# A nanobody against AGAP010889-PA

The target is AGAP010889-PA, from mosquitoes of the Anopheles gambiae species complex. Every structure and binding change here is a computational prediction, not an observation.

Target sequence: MNMGVTQYKPYEVVKKPVENKIIYCVNKTPYRNTEYLMTIFDLKDVFFPYISLEVCRRVLNALDINLFIGNSLQYQALQEAGRTNVDKMPMIQVTDVMTYMPQLQYMIRSSNLNQESQANKRARIS

Starting nanobody: QVQLQESGGGLVQAGGSLRLSCAASGNIVRIRSMGWYRQAPGKEREFVAAILRDGDTIYADSVKGRFTISRDNAKNTVYLQMNSLKPEDTAVYYCASGRLTYWGQGTQVTVSS

Predicted complex (target, then binder):
């Protein structure tokens, strides 16, 4: 048993500070703790709560940010850590969030997408 | 190294139209998302439009229905068709790659009232 050196499970969830918020992250590569993913739902919910998930995904695509579909063990780990809306939810590397957060904020603020998207969503639901 | 060069700016009366072009020195237009941004004097640079890798488009609210982004992969060029121009559209317009890594030098658009 090698305590404190490597992961004993293929995937684990850790809480990491990302842009001054605590984010639940899962390792990208089995048994490795070098790269972490977070769901785009958590990105949207924590940092851009006034836009829809659809708008968030489109902005990420417009910036050519890589999105990943995880495997069942990664999503199971997130679900066991209490995360909701995780099943097959696209994920983003935590390092990309840190690198591109200014560009995300800039695009969303400049385009005024957060207000229109909320209004359009309400109108359709009625 | 990728270079982006905007062209097609100029002076136009309100209600008029202009077509901006963004020529790329590489294959970037075909394989990346591309966008248009603008900066008016004394203001921050703002998003105008983007064309995604799959051809889907995103527009700022202020230009929806008036501006159209498109690309021609054979010419490595992205276009911004600007219709029903308003004085508020006066700005330097910049083309940029999806990750905002490469920027053009900009082209001035001036819309007179």
């Amino acid at each position: 048993m090698n305590m404190g050196v490597t992961q004993y499970k293929p995937y684990e969830v850790v809480k990491k500070p990302v842009e001054n918020k605590i984010i639940y992250c899962v390792n990208k590569t089995p048994y490795r703790n070098t790269e972490y993913l977070m769901t785009i739902f958590d990105l949207k919910d924590v940092f851009f709560p006034y836009i829809s998930l659809e708008v968030c995904r489109r902005v990420l695509n417009a910036l050519d940010i890589n999105l990943f579909i995880g495997n069942s063990l990664q999503y199971q780990a997130l679900q066991e850590a209490g995360r909701t809306n995780v099943d097959k939810m696209p994920m983003i590397q935590v390092t990309d969030v840190m690198t591109y957060m200014p560009q995300l904020q800039y695009m969303i603020r400049s385009s005024n997408l957060n207000q229109e998207s909320q209004a359009n969503k309400r109108a359709r639901i009625s | 190294q990728v270079q982006l060069q905007e062209s097609g700016g100029g002076l136009v009366q309100a209600g008029g139209s202009l077509r901006l072009s963004c020529a790329a020195s590489g294959n970037i237009v075909r394989i990346r998302s591309m966008g248009w941004y603008r900066q008016a004097p004394g203001k921050e640079r703002e998003f105008v439009a983007a064309i995604l890798r799959d051809g889907d488009t995103i527009y700022a609210d202020s230009v929806k229905g008036r501006f159209t982004i498109s690309r021609d992969n054979a010419k490595n060029t992205v276009y911004l068709q600007m219709n029903s121009l308003k004085p508020e559209d006066t700005a330097v317009y910049y083309c940029a790659s999806g990750r905002l890594t490469y920027w053009g030098q900009g082209t001035q658009v001036t819309v007179s009232s």

Numbering runs sequentially along each chain, without an antibody numbering scheme.

## The starting pose

The binder's CDR1 and CDR2 meet target residues R58 to D64, where a helix runs into a loop. Binder S33 hydrogen-bonds to target N61 and D64, and binder D56 forms a salt bridge with target R58. CDR3 reaches target Y100 and Q103. In the framework, F47 rests against target M107 and S111, while E44 pairs with target R109.

Each round makes replacements in the binder and is compared with the parent sequence, the best design up to that point.

## The CDRs around target N61 to D64

Round 1 makes R32→L in CDR1 and G98→A in CDR3. R32 only grazes target D64, and G98 brushes target A62, L63 and D64. The model says the pair weakens the interface, so the parent stays. A98 now packs against target L63 and D64, while L32 remains marginal. These contacts do not explain the loss.

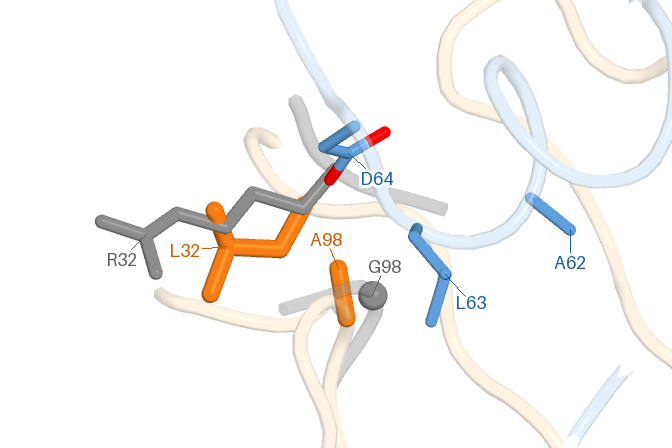
G98→A and R32→L beside target A62, L63 and D64, with old side chains gray, new ones orange and target residues blue. Throughout, dashed lines are the polar contacts of just the one model drawn; the discussion ignores those that don't recur across predictions.

Round 2 makes L52→N in CDR2 and L100→P in CDR3. L52 lies against target N61 and A62, and L100 against target L63 and Q103. Predicted binding improves, and both are carried forward. The pose shifts: N52 hydrogen-bonds to the target N61 backbone, while P100 only skims target Y100. Binder R53 and D56 gain hydrogen bonds to target D64 and N61 respectively, and S33 trades some contacts for packing on target L63. An amide plausibly suits the exposed backbone here, though the proline may also contribute.

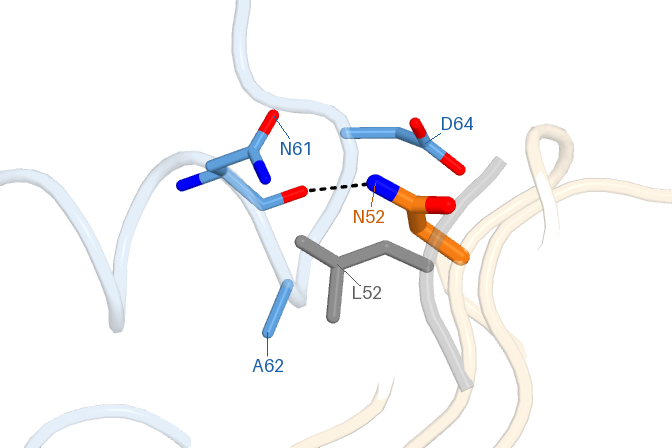
L52→N with target N61, A62 and D64, the old binder laid onto the new pose.

## CDR2 and its partners in CDR1 and CDR3

Round 3 makes Y59→W in CDR2 and T101→P in CDR3. Y59 scarcely reaches target L113, and T101 has no lasting contact. Following these replacements, predicted binding is greatly enhanced, and both join the parent sequence. W59 packs on target N114 and E116, while the backbones of W59 and binder T57 hydrogen-bond to that stretch. P101 settles against target Y100 and Q103, and binder Y37 also meets Q103. Added contact at either site could account for the gain.

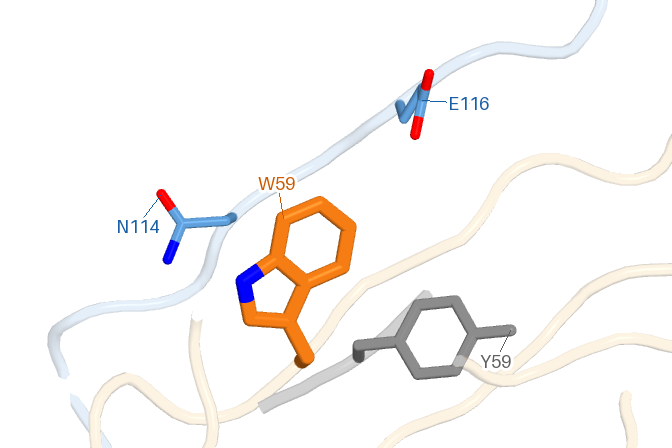
Y59→W with target N114 and E116.

Round 4 makes S33→I and I58→L. S33 now hydrogen-bonds to the target A62 backbone and to D64, and I58 packs on target R58, A62, L113 and N114. Compared with the parent, the variant shows a large loss of predicted affinity and is dropped. No reliable pose emerges. Isoleucine may be too bulky for the serine's place, but the two effects are not separated.

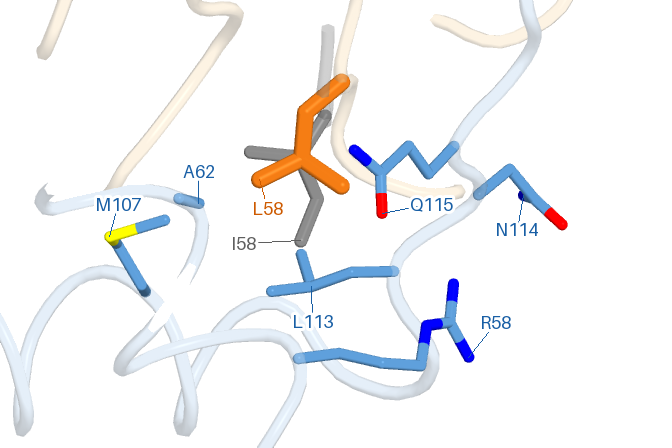
I58→L near target R58, A62, M107, L113, N114 and Q115.

Round 5 makes I58→S, W59→N and R99→L. I58 and W59 both lie against target N114, and R99 forms a salt bridge with target D96 while packing on target Y100. The model says the set greatly weakens the interface, and the parent stands. S58 and N59 hardly reach the target, and the backbone bonds to target N114 and E116 disappear. L99 keeps Y100 but cannot pair with D96. Lost packing and lost charge pairing probably both matter.

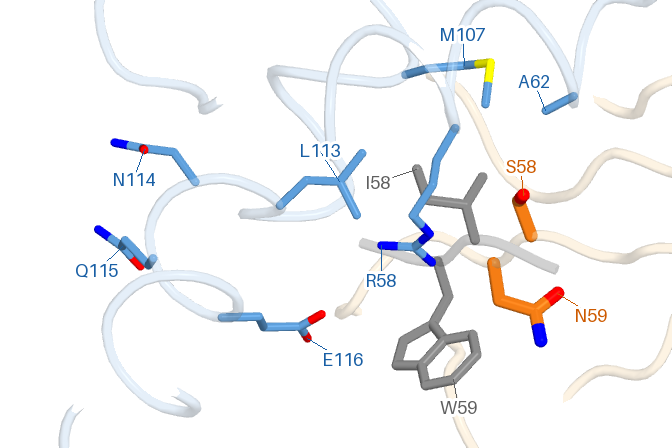
I58→S and W59→N near target R58, A62, M107 and L113 to E116.

Round 6 makes S33→K, N52→D and I58→V. S33 and N52 bond to the target backbone at A62 and N61 respectively, and I58 packs on target A62. Predicted binding falls sharply, and none is kept. The model cannot place the binder with confidence. Lysine could crowd the site, and aspartate, which lacks asparagine's hydrogen-bond donor, would sit near acidic target D64.

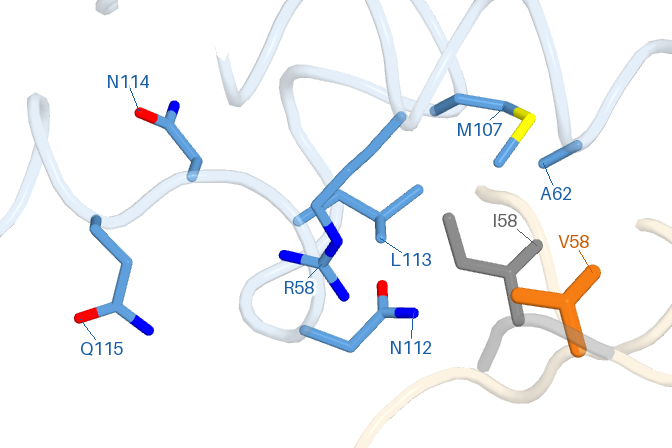
I58→V near target R58, A62, M107 and N112 to Q115.

Round 7 makes A50→S, R53→N and P101→H. A50 grazes target A62, R53 holds target D64, and P101 lies on target Y100 and Q103. Following these replacements, predicted binding is much reduced, so the parent stays. S50 remains peripheral, and H101 gains a hydrogen bond to target Q103. However, N53 lets go of target D64, binder S33 and N52 stop packing on it, and binder Y37 leaves Q103. The looser hold on D64 is a plausible cause.

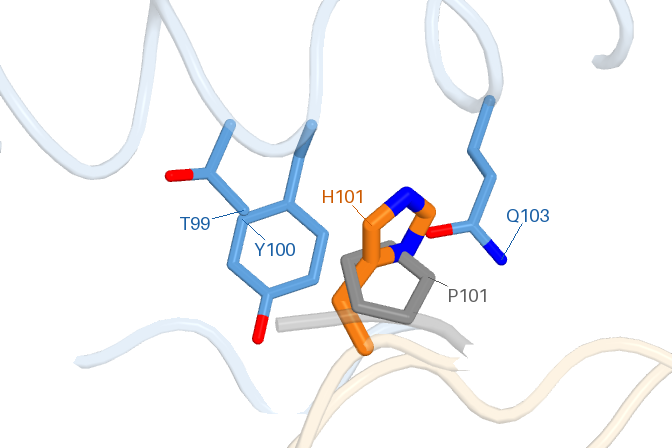
P101→H with target T99, Y100 and Q103.

Round 8 makes I58→V and R99→L. I58 spans target R58, A62, L113 and N114, and R99 pairs with target D96. Against the parent, this binder shows a loss of predicted affinity and is set aside. The shorter V58 packs on target A62 and M107, and L99 again gives up the salt bridge. The loss is milder than in round 5, perhaps because W59 remains and position 58 stays hydrophobic.

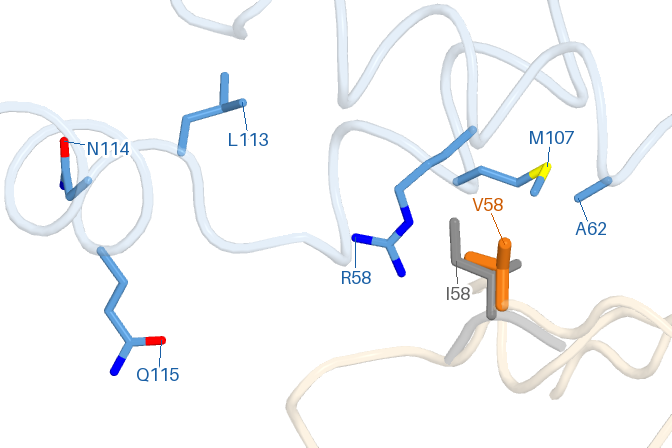
I58→V near target R58, A62, M107, L113, N114 and Q115.

## Around target D64, Y100 and Q103

Round 9 makes R30→K, R32→N and A96→T. R30 has no stable contact, R32 bonds to the target D64 backbone, and A96 just reaches target Q103. The model says the set strengthens the interface, and all three enter the parent sequence. N32 packs on target D64 and hydrogen-bonds to target Y100, T96 hydrogen-bonds to target Q103, and K30 stays clear. Binder I58 picks up target V59, while binder W103 leaves target Y106. The new bonds from short polar side chains are the likeliest source of the gain.

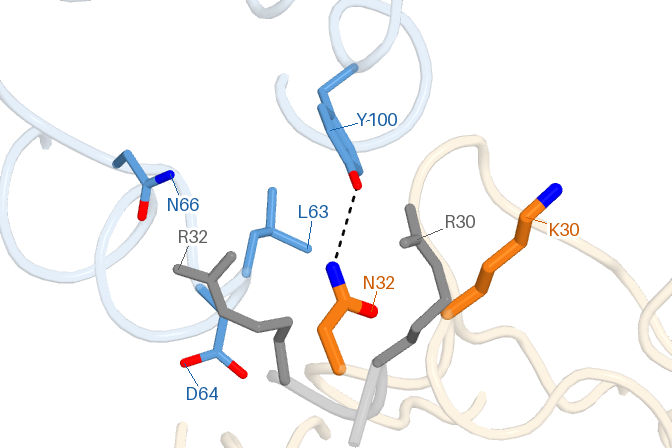
R32→N and R30→K near target L63, D64, N66 and Y100.

Round 10 makes S33→Q, R53→H and I58→V. S33 sits against target L63 and D64, R53 now forms a salt bridge with that aspartate, and I58 packs on target V59, A62 and M107. Predicted binding drops steeply, and the variant is discarded. Its pose is too uncertain to read. Glutamine is larger than serine, and the mostly neutral histidine is unlikely to preserve the salt bridge.

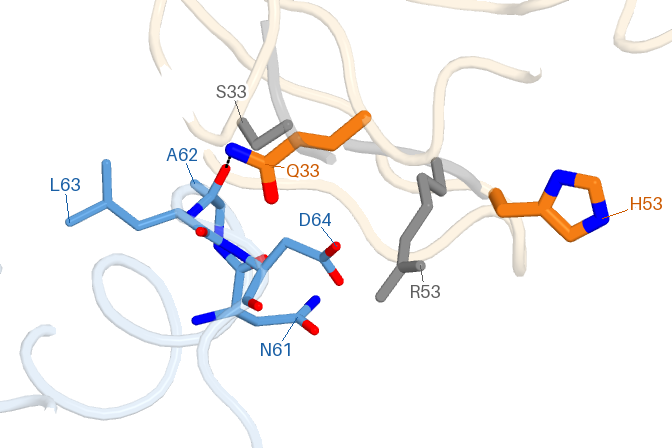
S33→Q and R53→H near target N61, A62, L63 and D64.

Round 11 makes I51→V and T96→G. I51 brushes target A62, and T96 bonds to target Q103. Following the pair, predicted binding is reduced, and the parent stands. Neither new residue holds a contact, and binder N52 loses a hydrogen bond to target N61. This fits a useful role for the threonine hydroxyl without isolating it.

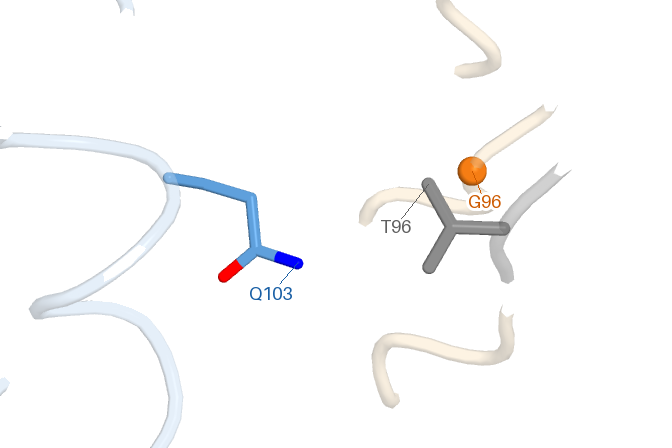
T96→G beside target Q103.

Round 12 makes N32→Y, I58→M and P101→Q. N32 bonds to target Y100, I58 lies on target V59, A62 and M107, and P101 covers target T99, Y100 and Q103. Relative to the parent, the variant loses predicted affinity and is not kept. Y32 lacks the Y100 bond, M58 misses M107, and Q101 exchanges some packing for a hydrogen bond to Q103. As in round 7, that bond does not appear to offset the losses.

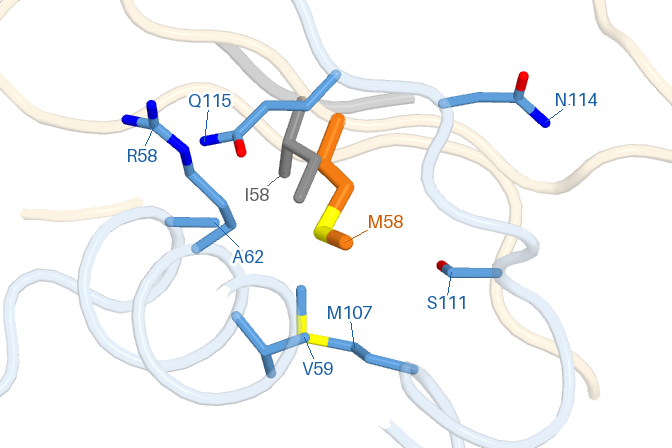
I58→M near target R58, V59, A62, M107, S111, N114 and Q115.

## Binder positions 33, 58 and 99 and their neighbours

Round 13 makes I58→L and R99→K. I58 occupies the patch formed by target V59, A62 and M107, and R99 pairs with target D96. The model says the interface is left about as strong, so the parent is retained. L58 packs on target V59, A62 and N114, and K99 keeps both the salt bridge and the contact with target Y100. Preserving hydrophobic bulk and positive charge seems sufficient. This casts suspicion on S33→I in round 4, although the parent differed.

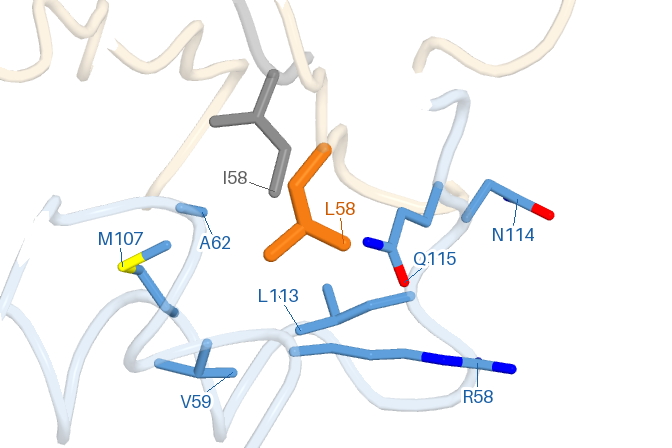
I58→L near target R58, V59, A62, M107, L113, N114 and Q115.

Round 14 makes A50→G and I58→V. A50 lightly touches target A62, on which I58 also packs. Predicted binding is far lower, and both are dropped. No dependable pose is found. Since V58 allowed a pose in round 8, glycine may be loosening CDR2, or the two smaller residues together may leave a gap over A62.

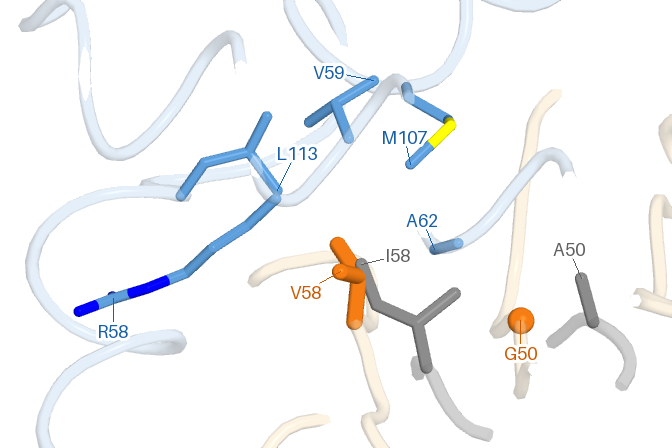
I58→V and A50→G near target R58, V59, A62, M107 and L113.

Round 15 makes S33→A and D56→S. S33 bonds to the target A62 backbone, and D56 to target N61. Following the pair, predicted binding is reduced, and the parent stays. A33 keeps the packing and the backbone bond to target D64, but has no hydroxyl for A62. S56 moves to target S117, and binder N52 also loses a bond to N61. Alanine apparently fits, but the hydrogen-bond network thins.

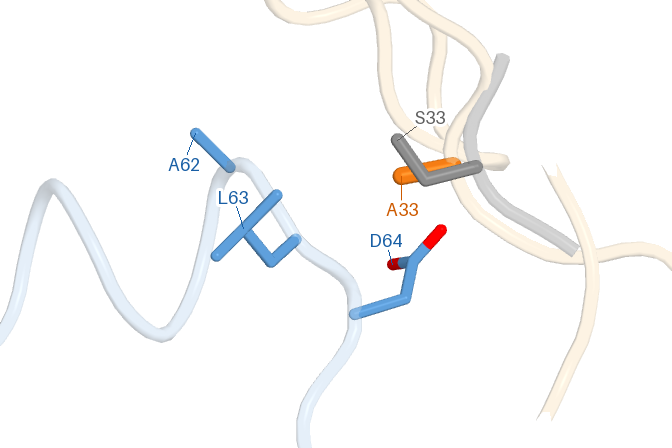
S33→A with target A62, L63 and D64.

Round 16 makes S33→Y, D56→W and R99→F. The old residues bond to target A62, N61 and D96 respectively. Compared with the parent, this binder shows a large loss of predicted affinity and is set aside. Y33 packs on target L63 and Q103, W56 on target R58 and S117, and F99 on target T99 and Y100. Aromatic packing seems a poor substitute for the lost hydrogen bonds and salt bridge.

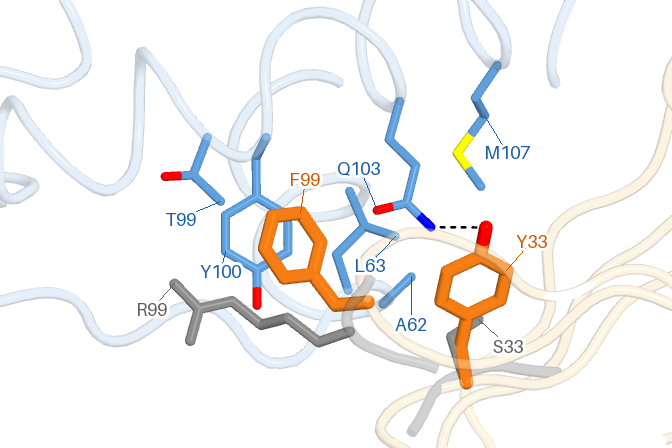
S33→Y and R99→F near target A62, L63, T99, Y100, Q103 and M107, the old binder laid onto the new pose.

Round 17 makes S33→V and P101→M. S33 nestles against target A62 to D64, and P101 against target T99, Y100 and Q103. The model says the pair severely weakens the interface, so neither is kept. The binder has no convincing placement. Branched valine may crowd position 33, while methionine gives up proline's rigidity.

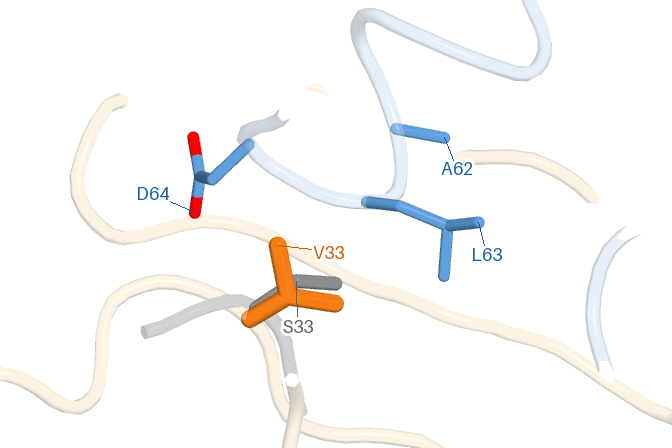
S33→V near target A62, L63 and D64, the variant laid onto the earlier design's pose.

## The resulting complex

The best design comes from round 9 and carries R30→K, R32→N, L52→N, Y59→W, A96→T, L100→P and T101→P. It is predicted to bind far better than the start, with a confidently modelled interface.

Final nanobody: QVQLQESGGGLVQAGGSLRLSCAASGNIVKINSMGWYRQAPGKEREFVAAINRDGDTIWADSVKGRFTISRDNAKNTVYLQMNSLKPEDTAVYYCTSGRPPYWGQGTQVTVSS

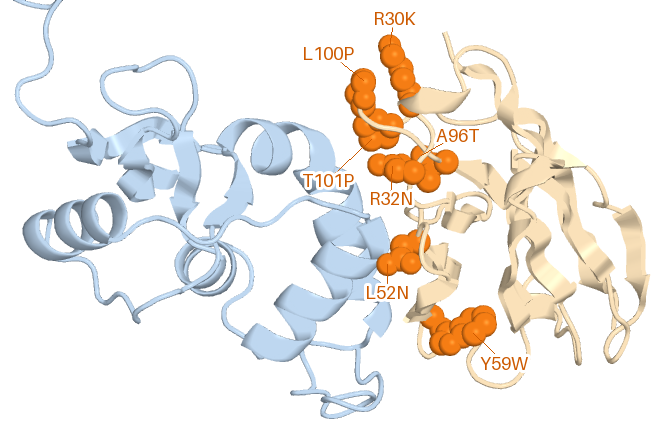
The whole final complex, target pale blue and binder pale orange, with side chains that differ from the start as orange spheres.

## What this target wants

Along target N61 to D64, the predictions favor a polar network: serine at binder position 33, asparagine at 52, arginine at 53 and aspartate at 56. Around target Y100 and Q103, they favor asparagine at binder 32, threonine at 96 and proline at 101. Binder 99 is best left as arginine or lysine, facing target D96.

Binder 58 suits isoleucine or leucine over target V59 and A62. W59 arrived with the largest predicted gain, but its contacts are not steady in the final model, so its share is uncertain. Binder Y37, R45 and F47 cover target Y106, and binder E44 pairs with target R109; these framework positions are untested.

The predictions argue against enlarging binder position 33, shrinking 58, replacing A50 or P101, and removing the positive charge at 53 or 99. Every round changed several residues together, so these preferences are inferred from patterns across variants.